The surface this binder covers joins an exposed patch of proline, aromatic and leucine side chains to a border of charged and polar ones. It belongs to a struthiocalcin-1-like protein from opossums (Didelphinae), and the sequence may represent just one domain.

The target: MGLISDLPCLLSGCLLLSTLGEGAVANKTSTRSRCPPDYVYISGWCYVAFGDLLSWSEAYLECARLTEGASLATIRNEQDQQILGHLLASTTARKQAWIGLRRSNGYRWVWVDGSRFRLQPFDLLPWSAGYDCAVLDTSGDSPTWVAESCSNKNSFICQMPT

The starting design, a helical minibinder of 79 residues: MDFDDFLDRMRRLEREEKARIKRENPEPIEEFERIARENPDDDDAYDRAYARLMDALREPLKALFALYARVDERRAELQ

Backbone model:
């Protein structure tokens, strides 16, 4: 699809002055506003998985270095969780990865990007002291969140705004 | 068995046990999850709902607690 141009002109003689139009796959024509190679686009965010084994804090800093606004990944719904599980497996061959979810002040789990979505809070009930960070775990039939010691070395998933 | 294999086995058992607890105790779990979902900015509501959940699940959670104790014991042996 070519350059998109749209004007409030009602006649065939008026040229559309300011649009970007690309081929029939308009989504392809927006690749510059989407994600770099090897990233996956989901609803305004780009995601990437890294197979390097880092602590949660080290992974947090690595994600933050990617660009302004980048962080460890927030998972907003079950569909996104499935997509991110596939991304992890296909690009790193790992079965677990740090995500941007950690325990804050007692029993509550918080997303480090400030999101307030609480998917599967029962599954994150850690019963041992020191399990204050969460991994996306793909070792079972479907992805789940598992509480882990923040000092464990794991692969990780970053997000960045588009 | 090395620690990674041990942990993988414990995680499988954890998933199975959590699934059993959810299946056998749906009402207190659904109530907790509802309160958490509906009150994302109310930490006190969350904490009270959490305490009620732990009370309701005290007996069902015993096997899960034992599993976590096994993981902690094995980790301590490797220190």
């Amino acid at each position: 699809m070519g350059l998109i141009s749209d004007l409030p002109c009602l006649l065939s003689g008026c040229l559309l002055l300011s649009t970007l139009g690309e081929g029939a796959v308009a989504n392809k024509t927006s690749t510059r506003s989407r994600c770099p190679p090897d990233y996956v686009y989901i609803s305004g965010w780009c995601y990437v998985a890294f197979g390097d084994l880092l602590s949660w804090s080290e992974a947090y800093l690595e994600c933050a270095r990617l660009t302004e606004g980048a962080s460890l990944a927030t998972i907003r719904n079950e569909q996104d969780q499935q997509i991110l599980g596939h991304l992890l497996a296909s690009t790193t061959a790992r079965k677990q990865a740090w995500i941007g979810l950690r325990r804050s002040n007692g029993y509550r789990w918080v997303w480090v990007d400030g999101s307030r979505f609480r998917l599967q809070p029962f599954d994150l009930l850690p019963w041992s002291a020191g399990y204050d960070c969460a991994v996306l775990d793909t070792s079972g039939d479907s992805p789940t969140w598992v509480a882990e010691s923040c000092s464990n070395k794991n692969s990780f998933i970053c997000q960045m705004p588009t | 068995m090395d620690f990674d294999d041990f942990l993988d086995r414990m995680r499988r058992l954890e998933r199975e046990e959590k699934a059993r607890i959810k299946r056998e105790n749906p009402e207190p779990i659904e109530e907790f999850e509802r309160i958490a979902r509906e009150n994302p900015d109310d930490d006190d509501a969350y904490d009270r709902a959490y305490a009620r959940l732990m009370d309701a699940l005290r007996e069902p959670l015993k096997a899960l607690f034992a599993l976590y104790a096994r993981v902690d014991e094995r980790r301590a042996e490797l220190q």

At the outset, the binder's helices lie over target P121, F122, L125 and W127, with salt bridges to target R108, R116, D123, D137 and E148. Every structure here is model-generated, and every binding effect is predicted from those structures, not measured. Mutations are always in the binder, and each design is built on and compared with the current lead, initially the starting design.

In terms of binding, is L7Y/M54Q/A69R an improvement or a regression?

Result: A predicted improvement, and it becomes the lead. In helix 1, L7 had no steady partner, whereas tyrosine's hydroxyl reaches target E148 for a hydrogen bond. In helix 3, Q54 gives up most of methionine's contact with target W127, and position 69 makes no steady contact either way. The new hydrogen bond plausibly helps, but the three mutations cannot be separated.

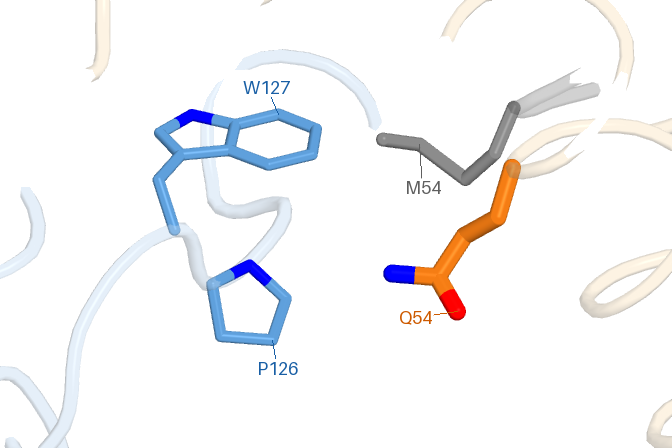
M54Q near target P126 and W127, with the old side chain gray, the new one orange and target residues blue. The close-ups each come from a single predicted structure, whose polar contacts are dashed; the discussion ignores those that don't recur across predictions.

Does Y46F/L57F bind more tightly or more loosely than the current lead?

Result: More tightly, by prediction, so both mutations carry forward. Without its hydroxyl, residue 46 in helix 3 moves from target R108 to F117 and R118. F57 keeps leucine's contact with target F122 and adds L125, while binder Y50 gains a hydrogen bond to the target P121 backbone. Fuller coverage of the nonpolar patch may outweigh the lost salt bridge between binder D43 and target R108.

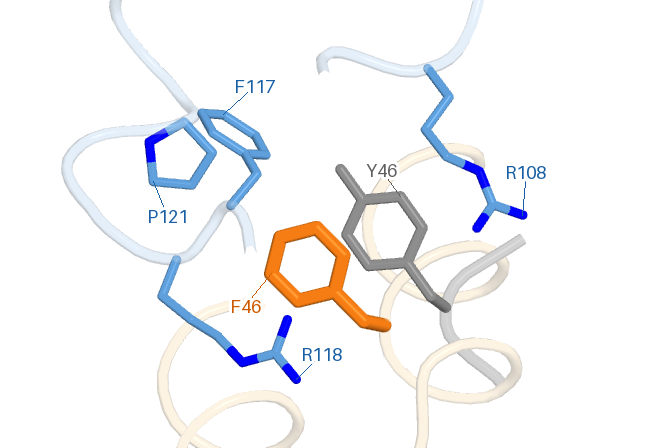
Y46F beside target R108, F117, R118 and P121.

Is binding gained or reduced with Y50V/F57W/L61V?

Result: Reduced in the prediction, and the lead stands. Y50 lay against target W109, P121 and L125 and hydrogen-bonded to the target backbone; valine keeps none of this. The bulkier W57 loses target F122 and only grazes L125, and V61, in the loop after helix 3, lets go of L125 and W127. All three lose contact, so the cost may be shared.

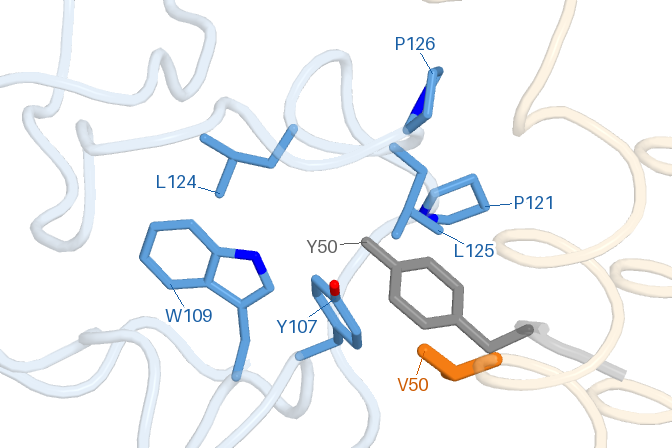
Y50V with target W109, P121, L124 and L125.

Does binding rise after D47N/A56E/F65L?

Result: Yes, it is predicted to rise sharply, and this design takes the lead. N47 gives up the salt bridge to target R108, and position 56 has no steady partner before or after. In helix 4, F65 rested on target W127, while L65 sits against P126, joined by binder L61 and L64. Binder K18 also gains a hydrogen bond to the target L125 backbone. This closer fit may account for the gain, though no mutation is tested alone.

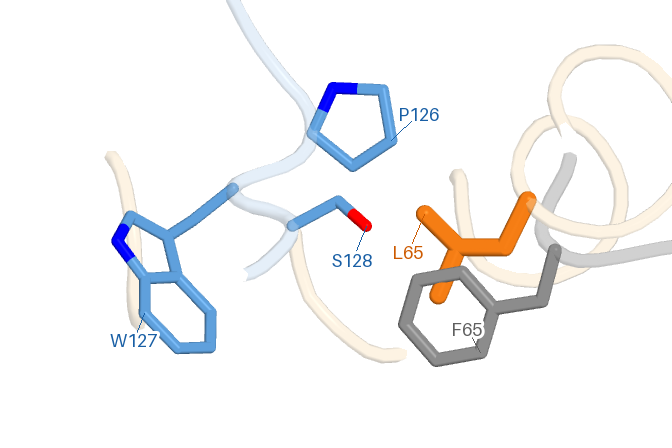
F65L beside target P126, W127 and S128.

Y7L/D8A/R69P: keep or toss, binding-wise?

Result: Toss; predicted binding is far worse, and the model cannot place the binder reliably. In the lead, Y7 touches target Q96 and hydrogen-bonds to E148, D8 pairs with K95, and R69 brushes Y131. Leucine and alanine cannot supply those polar bonds, and proline could disrupt helix 4, but there are no trustworthy new contacts to judge by.

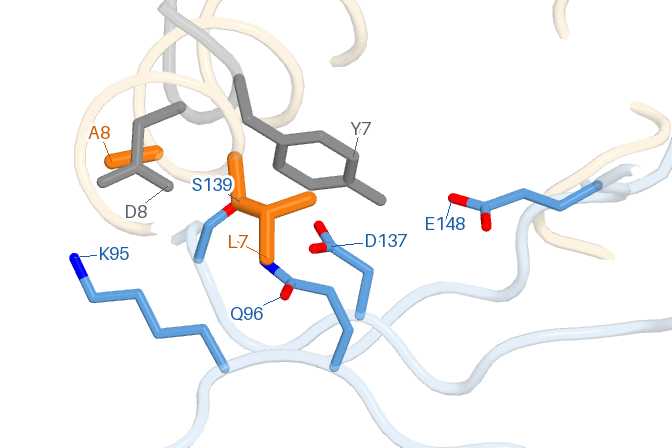
Y7L and D8A near target K95, Q96 and E148, with the variant laid onto the earlier design's pose.

Is Y7L/Q54Y a step forward or back for binding?

Result: A large predicted step back, and it is dropped. L7 loses the hydrogen bond to target E148 and hardly reaches Q96, while the larger Y54 leaves target L125 for W127. The binder shifts, and its K18 loses the L125 backbone. Either mutation could be responsible.

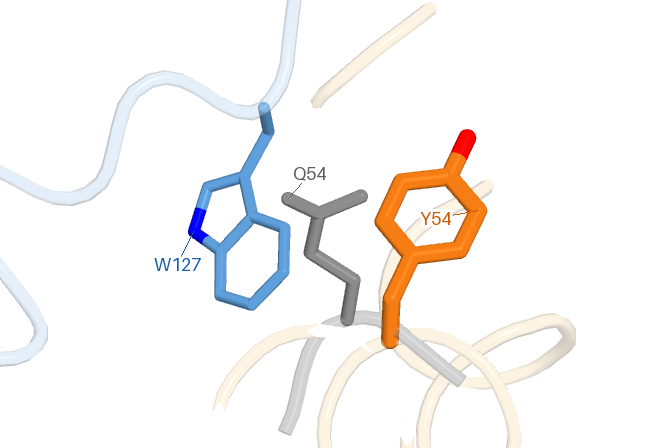
Q54Y near target W127, with the old binder laid onto the new pose.

Would R11H/R15K hold the target more tightly or more loosely?

Result: More loosely, the model predicts, so the arginines stay. In helix 1, R11 lay along target D137 and V146; histidine hydrogen-bonds to D137 but loses V146. K15 trades arginine's hydrogen bond to target S139 for contact with T144. Arginine's reach and broad charged tip may suit this acidic, polar edge better.

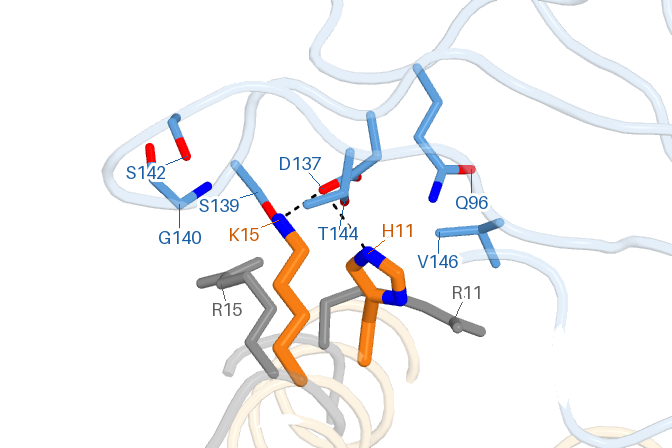
R11H and R15K among target D137, S139, T144 and V146.

With L65T, is binding gained or reduced?

Result: Greatly reduced, as modelled, and L65 stays. Leucine covered target P126, but the short, polar threonine merely skims S128. Binder L61 also loses P126, and K18 its bond to the L125 backbone. This single mutation suggests that the leucine supports the whole cluster around the proline.

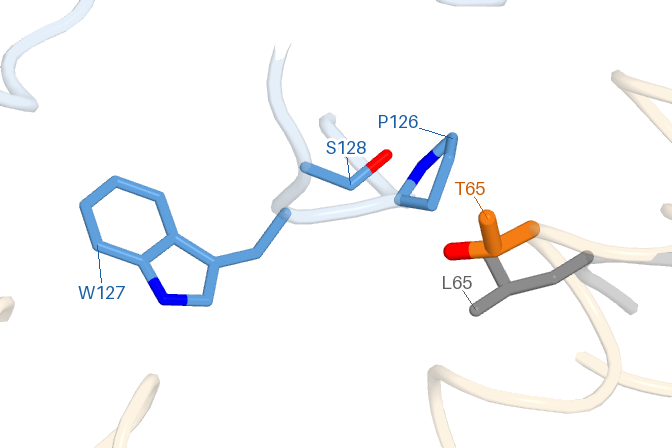
L65T near target P126, W127 and S128.

Will binding rise after Y68L?

Result: No, it is predicted to fall steeply, and the lead is unchanged. From helix 4, Y68 contacted target P126 and Y131 and hydrogen-bonded to the L125 backbone. Leucine keeps Y131, adding a backbone hydrogen bond there, but loses the rest, and the binder shifts. Tyrosine's long ring and hydroxyl seem better able to span this site.

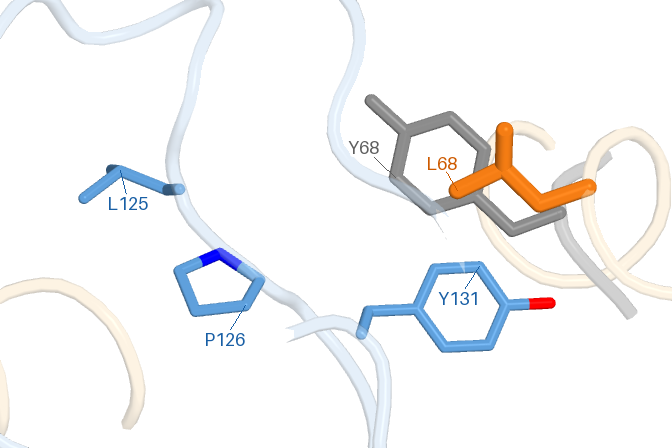
Y68L with target L125, P126 and Y131.

Should we keep or toss R11V/N47Q?

Result: Toss; computed binding worsens greatly, with no dependable placement on the target. Valine lacks the length and charge that R11 brought to target D137 and V146, while N47 had only a faint contact with R108 to lose. That makes position 11 the likelier cause, though this remains an inference.

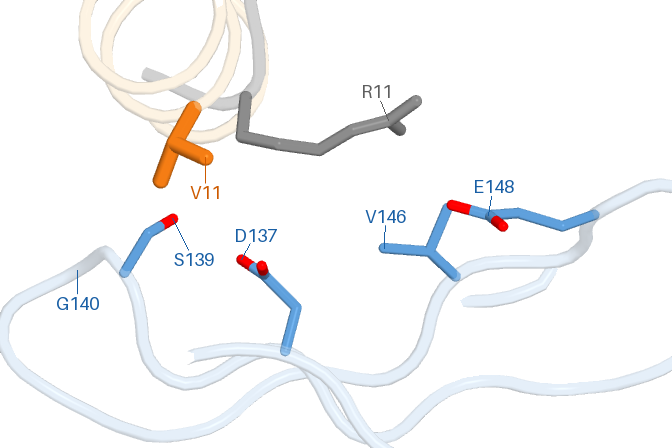
R11V near target D137, V146 and E148, with the variant laid onto the earlier design's pose.

For binding, is I29Y/L61F/L64I an improvement or a regression?

Result: A predicted regression, so none carries forward. Y29 in helix 2 still meets target F122, and F61 still meets L125 and P126. I64, however, nearly loses leucine's contact with P126. Branching close to the backbone may fit poorly there, although the larger rings could also contribute.

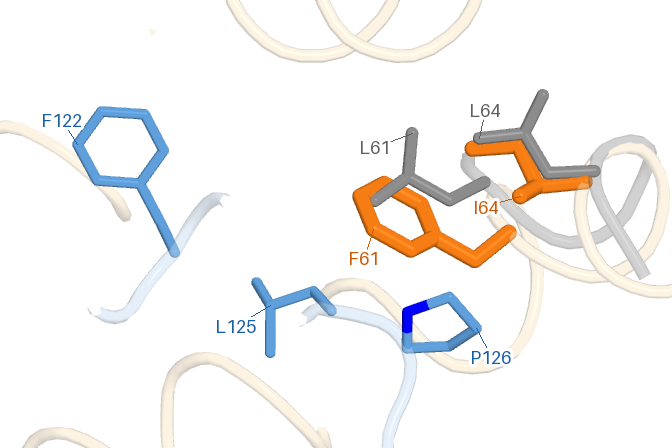
L61F and L64I beside target F122, L125 and P126.

Does L64H bind more tightly or more loosely than the current lead?

Result: Far more loosely in the prediction, and L64 stays. Histidine leaves target P126 for L125, binder K18 loses its bond to the L125 backbone, and binder F46 and Y50 come off target F117. A polar ring appears to be a poor replacement for leucine against proline's hydrocarbon face.

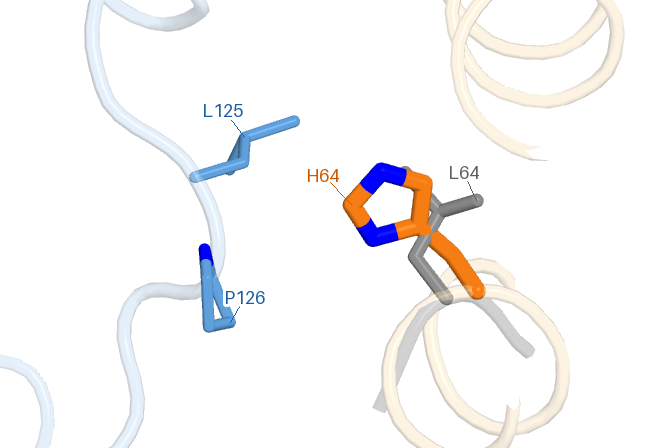
L64H near target L125 and P126.

Does D72Q gain binding or reduce it?

Result: Predicted binding is much reduced, so D72 remains. This helix 4 aspartate hydrogen-bonded to target Y131. The longer, neutral glutamine rests against that ring and bonds to N152 instead, and binder K18 again loses the L125 backbone. A short, charged acceptor may hold the helix in better register.

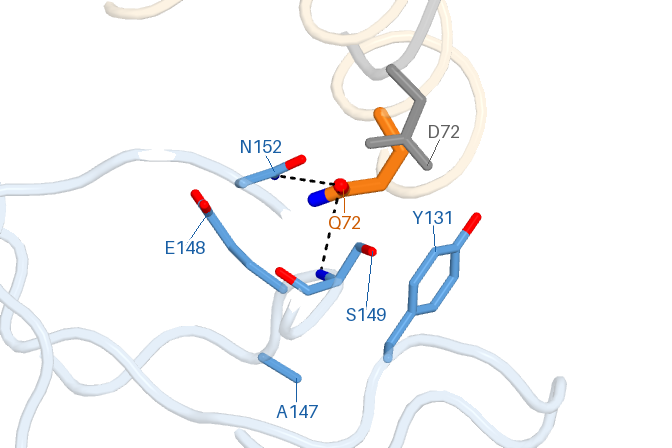
D72Q with target Y131, E148 and N152.

After K18L, does binding rise?

Result: No, the model predicts a large fall, and K18 is retained. From helix 1, lysine laid its hydrocarbon stem against target F122 and hydrogen-bonded to the backbone of D123 and L125. Leucine touches P126 but has no amino group for those bonds, and binder Q54 and L65 lose their contacts with L125 and P126. The lysine probably helps anchor this stretch of the target.

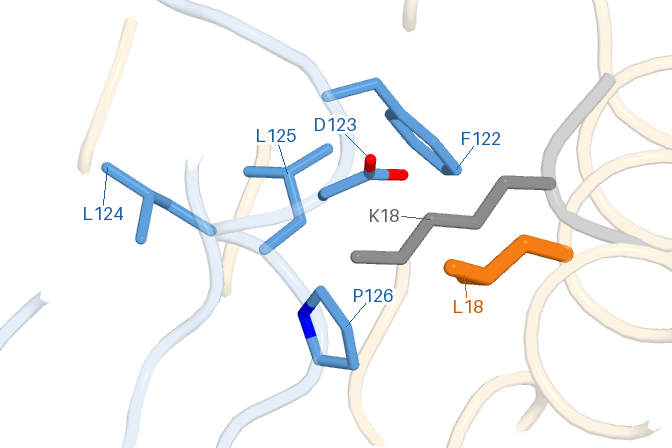
K18L beside target F122, D123, L125 and P126.

D8N: keep or toss for binding?

Result: Keep; predicted binding improves, making this the lead. Aspartate formed a salt bridge with target K95, whereas asparagine hydrogen-bonds to Q96 and rests against S139. An amide can both donate and accept hydrogen bonds, which may be worth more here than a charge pair.

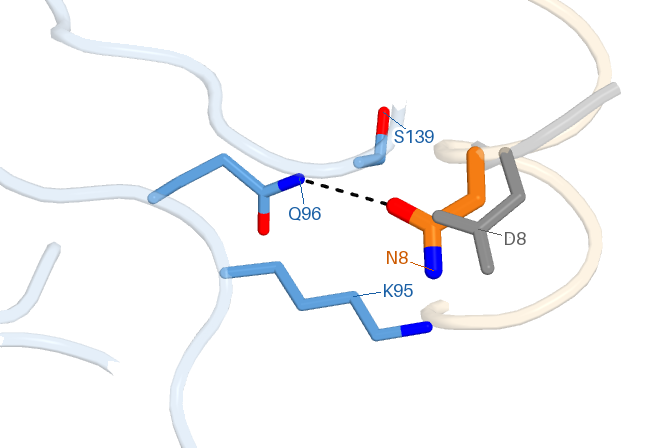
D8N with target K95, Q96 and S139.

The best design overall carries L7Y/D8N/Y46F/D47N/M54Q/A56E/L57F/F65L/A69R. Its interface is modelled with confidence, and it is predicted to bind far better than the starting design.

Its sequence: MDFDDFYNRMRRLEREEKARIKRENPEPIEEFERIARENPDDDDAFNRAYARLQDEFREPLKALLALYRRVDERRAELQ

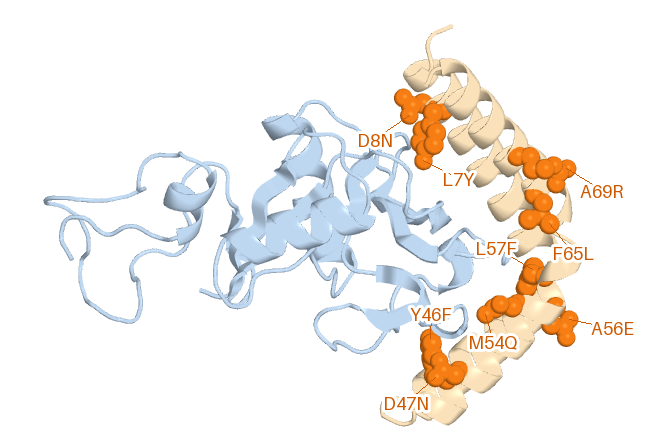
The final complex, with the target pale blue, the binder pale orange and side chains that differ from the start as orange spheres.

So what does this target want from a binder? The predictions favor nonpolar cover for target P126, from binder leucines 61, 64 and 65 and the ring of Y68. They favor binder F46, Y50 and F57 over target F117, P121, F122 and L125, though that evidence comes from combined mutations. Binder K18 supplies a long hydrogen-bond donor for the target backbone, and its bond to L125 disappears in many of the poorest designs.

Around the border, the predictions favor well-matched polar groups: binder Y7 for target E148, N8 for Q96, R11 and R15 near D137, and D72 for Y131. They argue against polar residues at 64 or 65, leucine at 18 or 68 and glutamine at 72, and less directly against shrinking 7, 11 or 50. Salt bridges alone are a poor guide, since improved designs give up several, and the one between binder R11 and target E148 keeps returning in designs predicted to bind worse.